The starting design was a 75-residue helical minibinder aimed at PtsN, a putative PTS IIA-like nitrogen-regulatory protein from Desulfobulbaceae.

Target sequence: MNAIEQIVIITELKATGKKEVLRELAAAAVEQHPGLELEGLCAILEEREELGSTGIGDGVAIPHGKVPELAEMVMVFGRSTQGIPFAAQDGRPVHLFFLLLAPAASSTPYLGRLAELARFLRDHQIRARLQQAESREELARILRDEGQEGNHEQG

Starting design: MPSASEYKNLSRKELEKELKKAFKEALKKAKKKLSPEEMKQLKEAMDELMYLFRKNGGSPSIFPFIKDLIDIFVQ

Computed backbone of the complex, before any changes:
Amino acid sequence: MNAIEQIVIITELKATGKKEVLRELAAAAVEQHPGLELEGLCAILEEREELGSTGIGDGVAIPHGKVPELAEMVMVFGRSTQGIPFAAQDGRPVHLFFLLLAPAASSTPYLGRLAELARFLRDHQIRARLQQAESREELARILRDEGQEGNHEQG
Amino acid sequence: MPSASEYKNLSRKELEKELKKAFKEALKKAKKKLSPEEMKQLKEAMDELMYLFRKNGGSPSIFPFIKDLIDIFVQ
Repeated sequence: MNAIEQIVIITELKATGKKEVLRELAAAAVEQHPGLELEGLCAILEEREELGSTGIGDGVAIPHGKVPELAEMVMVFGRSTQGIPFAAQDGRPVHLFFLLLAPAASSTPYLGRLAELARFLRDHQIRARLQQAESREELARILRDEGQEGNHEQG
Repeated sequence: MPSASEYKNLSRKELEKELKKAFKEALKKAKKKLSPEEMKQLKEAMDELMYLFRKNGGSPSIFPFIKDLIDIFVQ
């Protein structure tokens, strides 16, 4: 269950708008996976957003799409301290972006990554720690620790 | 033909029922393709997604998102 340990991290997003942030996240994916084409990736992500914002509330968005040329799943985490208007479901700006790019073929080797992502999405303490982190290393540590099933239980 | 607009008129309980139905269908497809270990991982992920749905009040917007995640990870 180490999928999040390999996540690409953008410590502070420069984008201030919805299309701009999708492009910034996609560009980070392309930088790590040069076989990807940026404009095609942006089109996939924008097309998905037209079906309904992936900003699910509580300052979180999960832009995603299937990418035919990928051999393996790609994840990018991006943070905006100030928040970005993303038409999120609760009307609030989004601070934490989890880009998810899946190969068109089976993604079964990445099922553990789905469970890890869901745990991050439900735990407001983890989200607060990510928003408050002061360095890329701290962000990576938080993402890595929660990917290994952190100590959430009390008592 | 489930879309976000189609789900706007459903109650929280009806949406939960539809989500459980989608999970059951996904598990049927996966059983032919996945090892028992991979099936366990999928079931755990689905449990986490159900919790997310309930925590977010079962809104019509979160349901299509959760279904998209399932479709990404299960053919």

The binder's third helix lay along a target helix, with L42, A45 and E48 facing the target's stretch from L111 to R122. Its fourth helix set I62, F65, D68, L69, I72 and F73 against a neighbouring surface that included the target's I56, H64 and L114. All structures and outcomes here are a model's predictions, not laboratory measurements. Each step mutated the running best and was compared with it.

## Step 1: I72→V

Making I72→V in the fourth helix left predicted binding about the same, so it was not kept. Valine preserved the backbone hydrogen bond to the target's S107 but lost isoleucine's contact with the target's H64, which suggests that this contact mattered little.

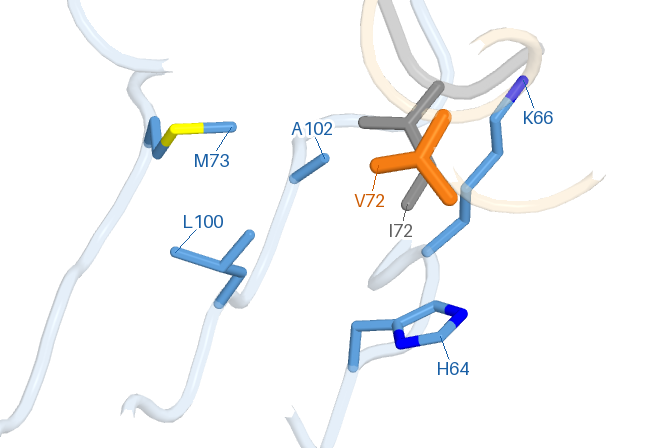
I72→V near the target's H64, K66 and L100, with the old side chain gray, the new one orange and target residues blue. Only one of the repeated predictions is pictured each time, with dashes for its possible hydrogen bonds; only those that persist from model to model count as bonds in the text.

## Step 2: S61→Q and F73→W

With S61→Q and F73→W, both in the fourth helix, the design was a poorer predicted binder and was dropped. S61 had hydrogen-bonded to the target's Q89, and F73 had nestled among the target's M73, Y110, L111 and L114. The mutant could not be placed reliably. Tryptophan may have been too bulky for that hydrophobic pocket, but this step did not separate the mutations.

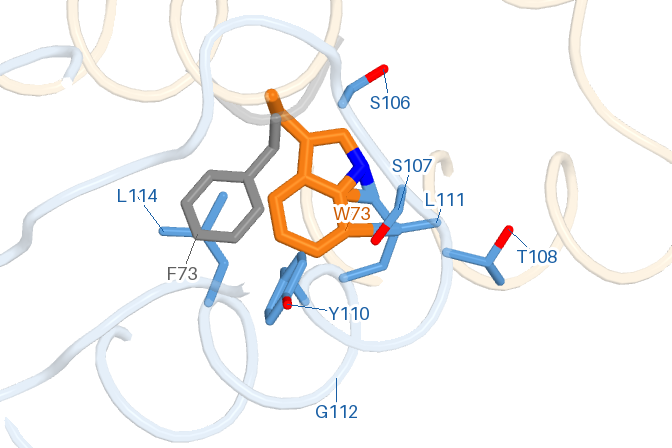
F73→W beside the target's Y110, L111 and L114.

## Step 3: V74→L

V74→L, in the C-terminal loop, made no real difference to predicted binding and was left behind. Valine had no consistent target contact, and the longer leucine only grazed the target's L111, probably burying too little surface to matter.

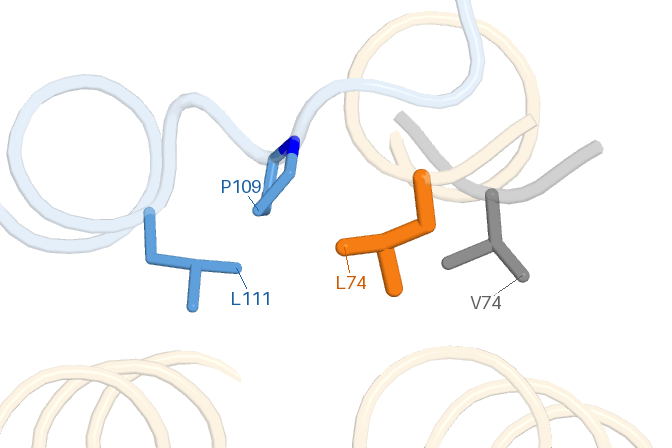
V74→L with the target's P109 and L111.

## Step 4: Q41→L and Y51→K

The third-helix pair Q41→L and Y51→K gave a comparable predicted binder and was not kept. Leucine, like glutamine, only brushed the target around L111. Lysine still lay against the target's R122, as tyrosine had, but brought like charges together. A salt bridge also appeared between the binder's K55 and the target's D58, so small gains and losses may have cancelled.

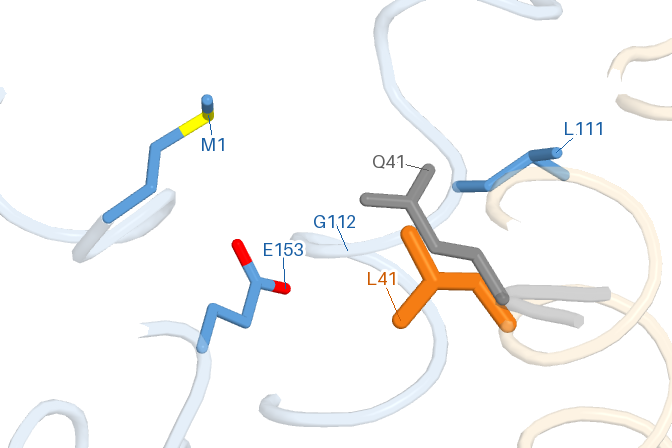
Q41→L near the target's L111 and G112.

## Step 5: A26→E and I72→V

Predicted binding held steady when A26→E was combined with I72→V, and neither was carried forward. Position 26, in the second helix, had no lasting target contact with either side chain. V72 kept the backbone bond to the target's S107 and leaned on its K66 in place of H64. A new salt bridge from the binder's E44 to the target's R119 brought no evident benefit.

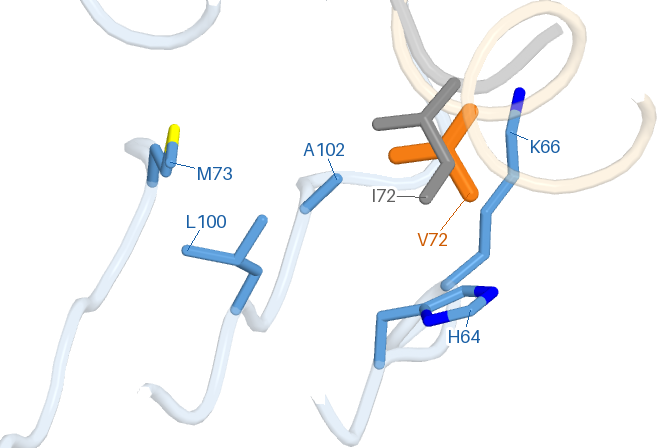
I72→V among the target's H64, K66 and A102.

## Step 6: E48→I and L49→R

E48→I and L49→R, neighbours in the third helix, produced a far poorer predicted binder, which was discarded. E48 had formed salt bridges with the target's R119 and R122, while L49 had lightly touched the target's L114 and A118. The model found no convincing fit for the mutant. Removing an acid and adding a positive charge beside those arginines could each have contributed.

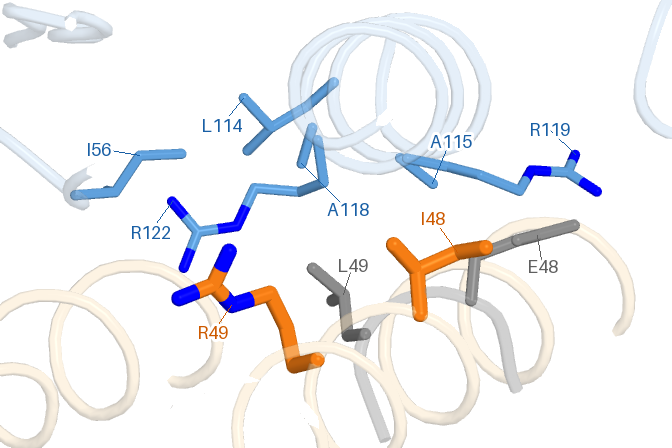
E48→I and L49→R facing the target's L114, A118, R119 and R122.

## Step 7: Q41→G and D68→S

The design carrying Q41→G and D68→S was a better predicted binder and became the running best. Position 41 stayed marginal, trading a faint contact with the target's L111 for one with A115. In the fourth helix, D68 had made a salt bridge to the target's R48 and a hydrogen bond to its H64, and serine hydrogen-bonded to both.

The binder's F65 and I72 also reached the target's T54 and L100, respectively, and the binder's K55 paired with the target's D58. The smaller serine may have let the helix settle more snugly, though neither mutation was tested alone.

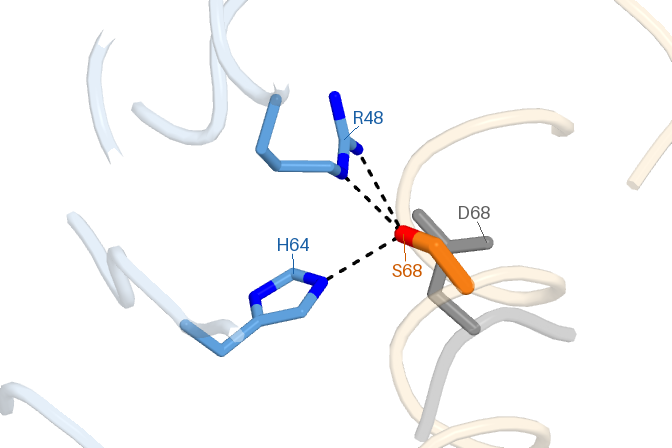
D68→S next to the target's R48 and H64.

## Step 8: G41→Y

After G41→Y, the design was neither a better nor a poorer predicted binder, so glycine stayed. Tyrosine covered the target's L111, G112 and A115, where glycine had hardly made contact. Position 41 thus seemed indifferent to size, which indirectly pointed to S68 as the source of the previous gain.

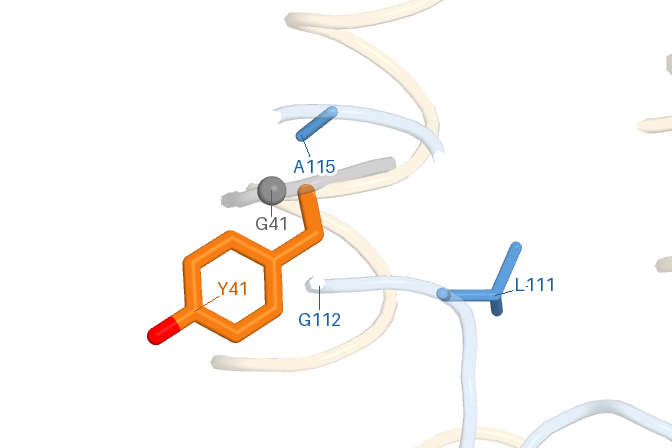
G41→Y alongside the target's L111, G112 and A115.

## Step 9: L69→I and F73→L

Introducing L69→I and F73→L into the fourth helix made a much poorer predicted binder, and both were dropped. L69 had rested on the target's H64 and L114, and F73 had filled the pocket lined by the target's M73, L100, Y110, L111 and L114. No dependable arrangement emerged for the mutant. Leucine may have underfilled the space left by the aromatic ring, although the change at 69 could also have played a part.

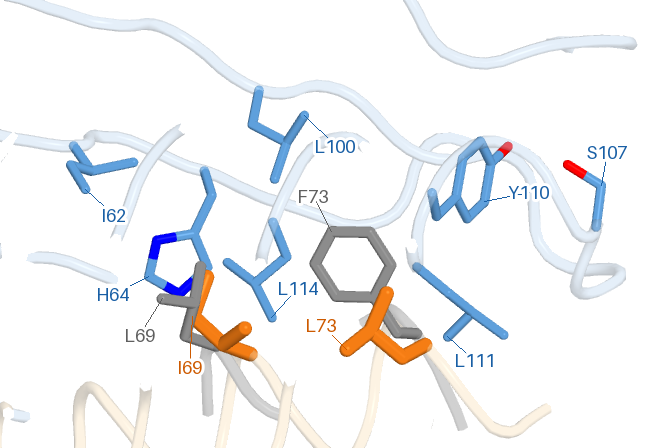
L69→I and F73→L near the target's H64, L100, Y110, L111 and L114.

## Step 10: I72→S and Q75→E

I72→S with Q75→E was a far poorer predicted binder and went no further. In the running best, I72 had contacted the target's H64, K66, L100 and A102, and the C-terminal Q75 had hydrogen-bonded to the backbone of the target's A104. The mutant's placement was uncertain. Serine gave up nonpolar bulk that valine had largely retained, and glutamate cannot donate a hydrogen bond as glutamine can. Either might explain the loss.

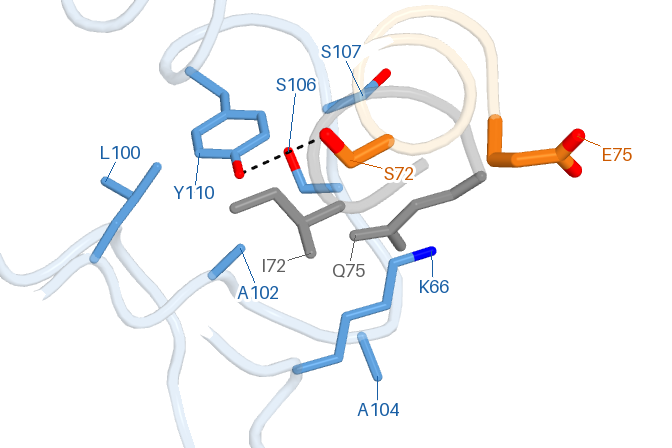
I72→S and Q75→E with the target's K66, L100, A102 and A104.

## Step 11: P64→V

The single fourth-helix mutation P64→V gave a far better predicted binder, which took over as the running best. Proline's backbone had hydrogen-bonded to the target's R48, whereas valine pressed against the target's L51. The binder's N-terminus joined in, with S3 touching that same leucine and A4 forming a backbone-to-backbone hydrogen bond with it. The binder's S59 also bonded to the target's Q89.

The gain plausibly came from covering the hydrophobic L51. Replacing proline, which has no backbone amide hydrogen, may also have steadied the helix.

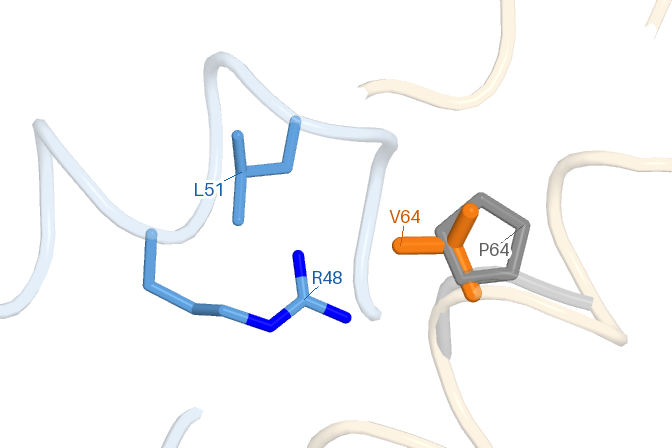
P64→V beside the target's R48 and L51.

## Step 12: D71→E

Swapping one acid for another with D71→E, in the fourth helix, yielded an equivalent predicted binder that was not retained. Both residues only skimmed the target's K66, and the extra length produced no salt bridge.

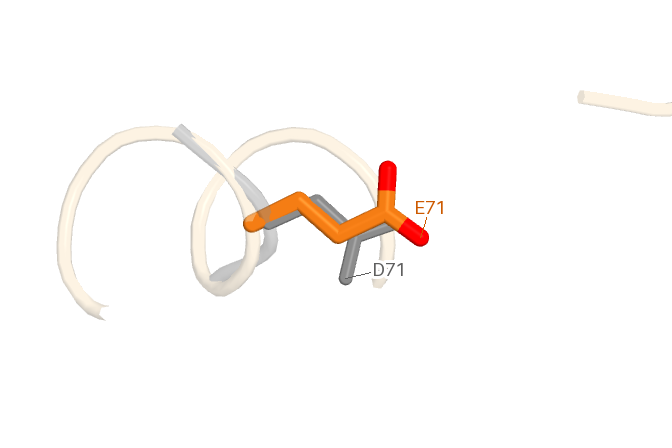
D71→E, with no target residue close enough to be drawn.

## Step 13: P2→K and S61→Q

Together, P2→K and S61→Q made a better predicted binder, the new running best. Position 2, in the N-terminal loop, remained at the fringe of the target's L51. S61 had by then only grazed the target's G52 and S53, but the longer glutamine hydrogen-bonded to the backbone of S53 and G55 and lay against Q89 in the target's loops. The binder's N56 met that Q89 too.

These contacts made Q61 the likelier contributor, although it was not isolated. They also cast more suspicion on F73→W in step 2, where glutamine had been tried in an earlier background.

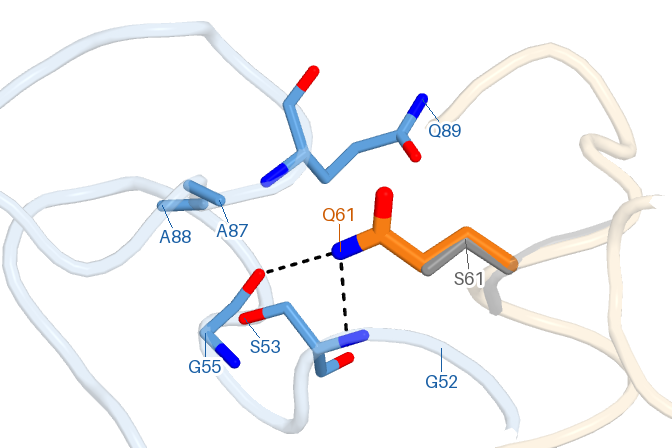
S61→Q among the target's G52, S53, G55 and Q89.

## Step 14: I72→V

Tried on this running best, I72→V gave an essentially unchanged predicted binder, and isoleucine remained. Valine kept the backbone bond to the target's S107 and touched its G65 and K66, but lost H64, L100 and A102. The binder's L69 and F73 picked up the target's H64 and A102, respectively, perhaps compensating.

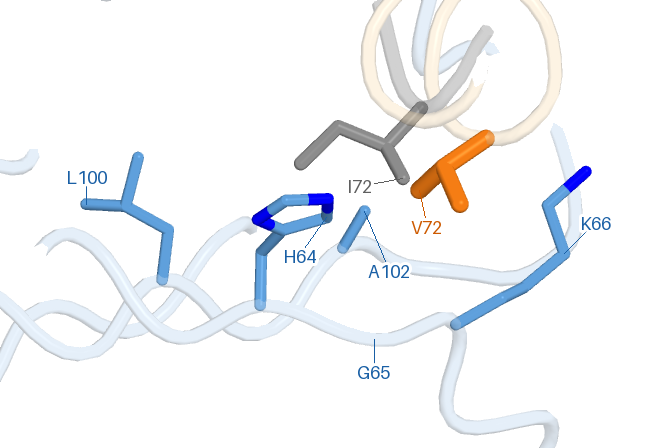
I72→V with the target's H64, G65, K66, L100 and A102.

## Step 15: V64→S

A poorer predicted binder resulted from V64→S, so valine stayed. Serine lost the contact with the target's L51 and showed the backbone hydrogen bond to the target's R48 that proline had made. This suggested that valine's advantage came at least partly from nonpolar contact, beyond simply removing proline.

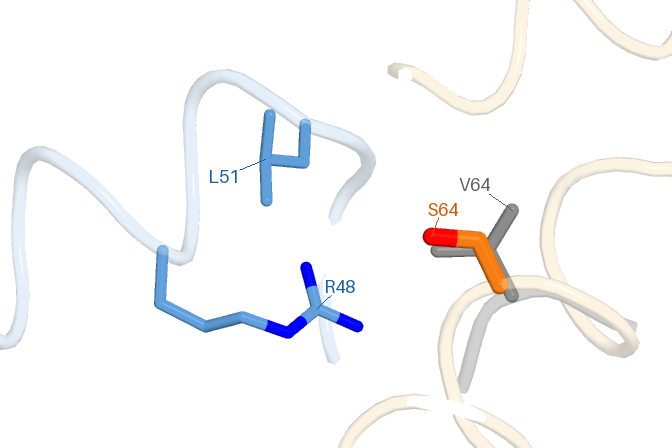
V64→S near the target's R48 and L51.

## Step 16: A45→L and L69→I

With A45→L and L69→I, the design was a better predicted binder, and both mutations were kept. In the third helix, leucine met the target's L114 and A115 as alanine had, presumably covering them more fully. Position 69 shifted from the target's L114 to its H64, and the binder's E38 gained a hydrogen bond to the target's T108, while a few other contacts lapsed.

The credit could not be divided between the mutations. Isoleucine's acceptance here did make F73→L the likelier cause of the loss in step 9.

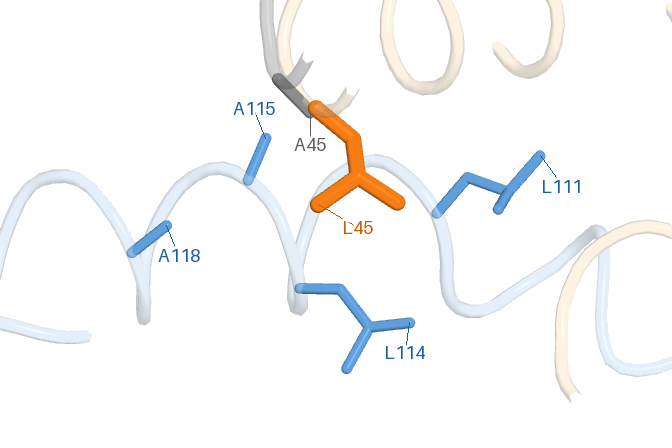
A45→L facing the target's L111, L114, A115 and A118.

## The final design

Step 16 gave the overall best, a far better predicted binder than the start, with a confidently modelled interface. It carried P2→K, Q41→G, A45→L, S61→Q, P64→V, D68→S and L69→I.

Final design: MKSASEYKNLSRKELEKELKKAFKEALKKAKKKLSPEEMKGLKELMDELMYLFRKNGGSPQIFVFIKSIIDIFVQ

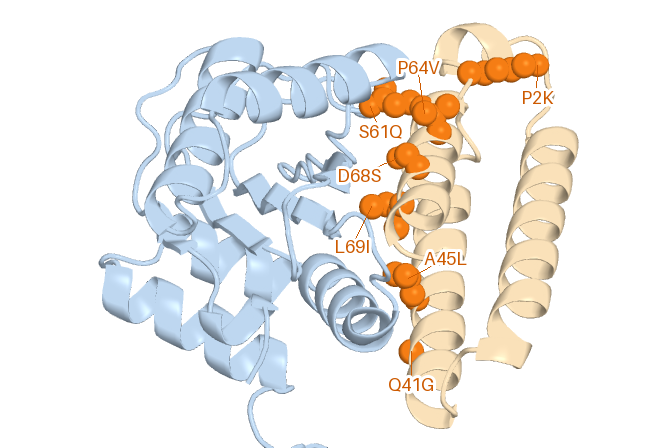
The whole final complex, with the target pale blue, the binder pale orange and side chains that differ from the start as orange spheres.

## What this target wants

The predictions favored a hydrophobic core, with binder L42 and L45 on the target's L111, L114 and A115, and binder F65, I69 and F73 around the target's H64. Valine at binder position 64, covering the target's L51, had the clearest support because it was tested alone against both proline and serine. Position 72 accepted isoleucine or valine.

Around that core, the favored binder residues were polar: Q61 reaching the target's loop backbone at S53 and G55, a small S68 bonding to the target's R48 and H64, and acidic E44 and E48 facing the target's R119 and R122. Binder positions 41, 71 and 74 were indifferent to the changes tried.

The predictions argued against proline or serine at binder position 64. Less directly, since these mutations came in pairs, they also argued against replacing the binder's F73 with tryptophan or leucine, making its C-terminal end more polar at 72 and 75, or giving up its E48 while adding a positive charge next door.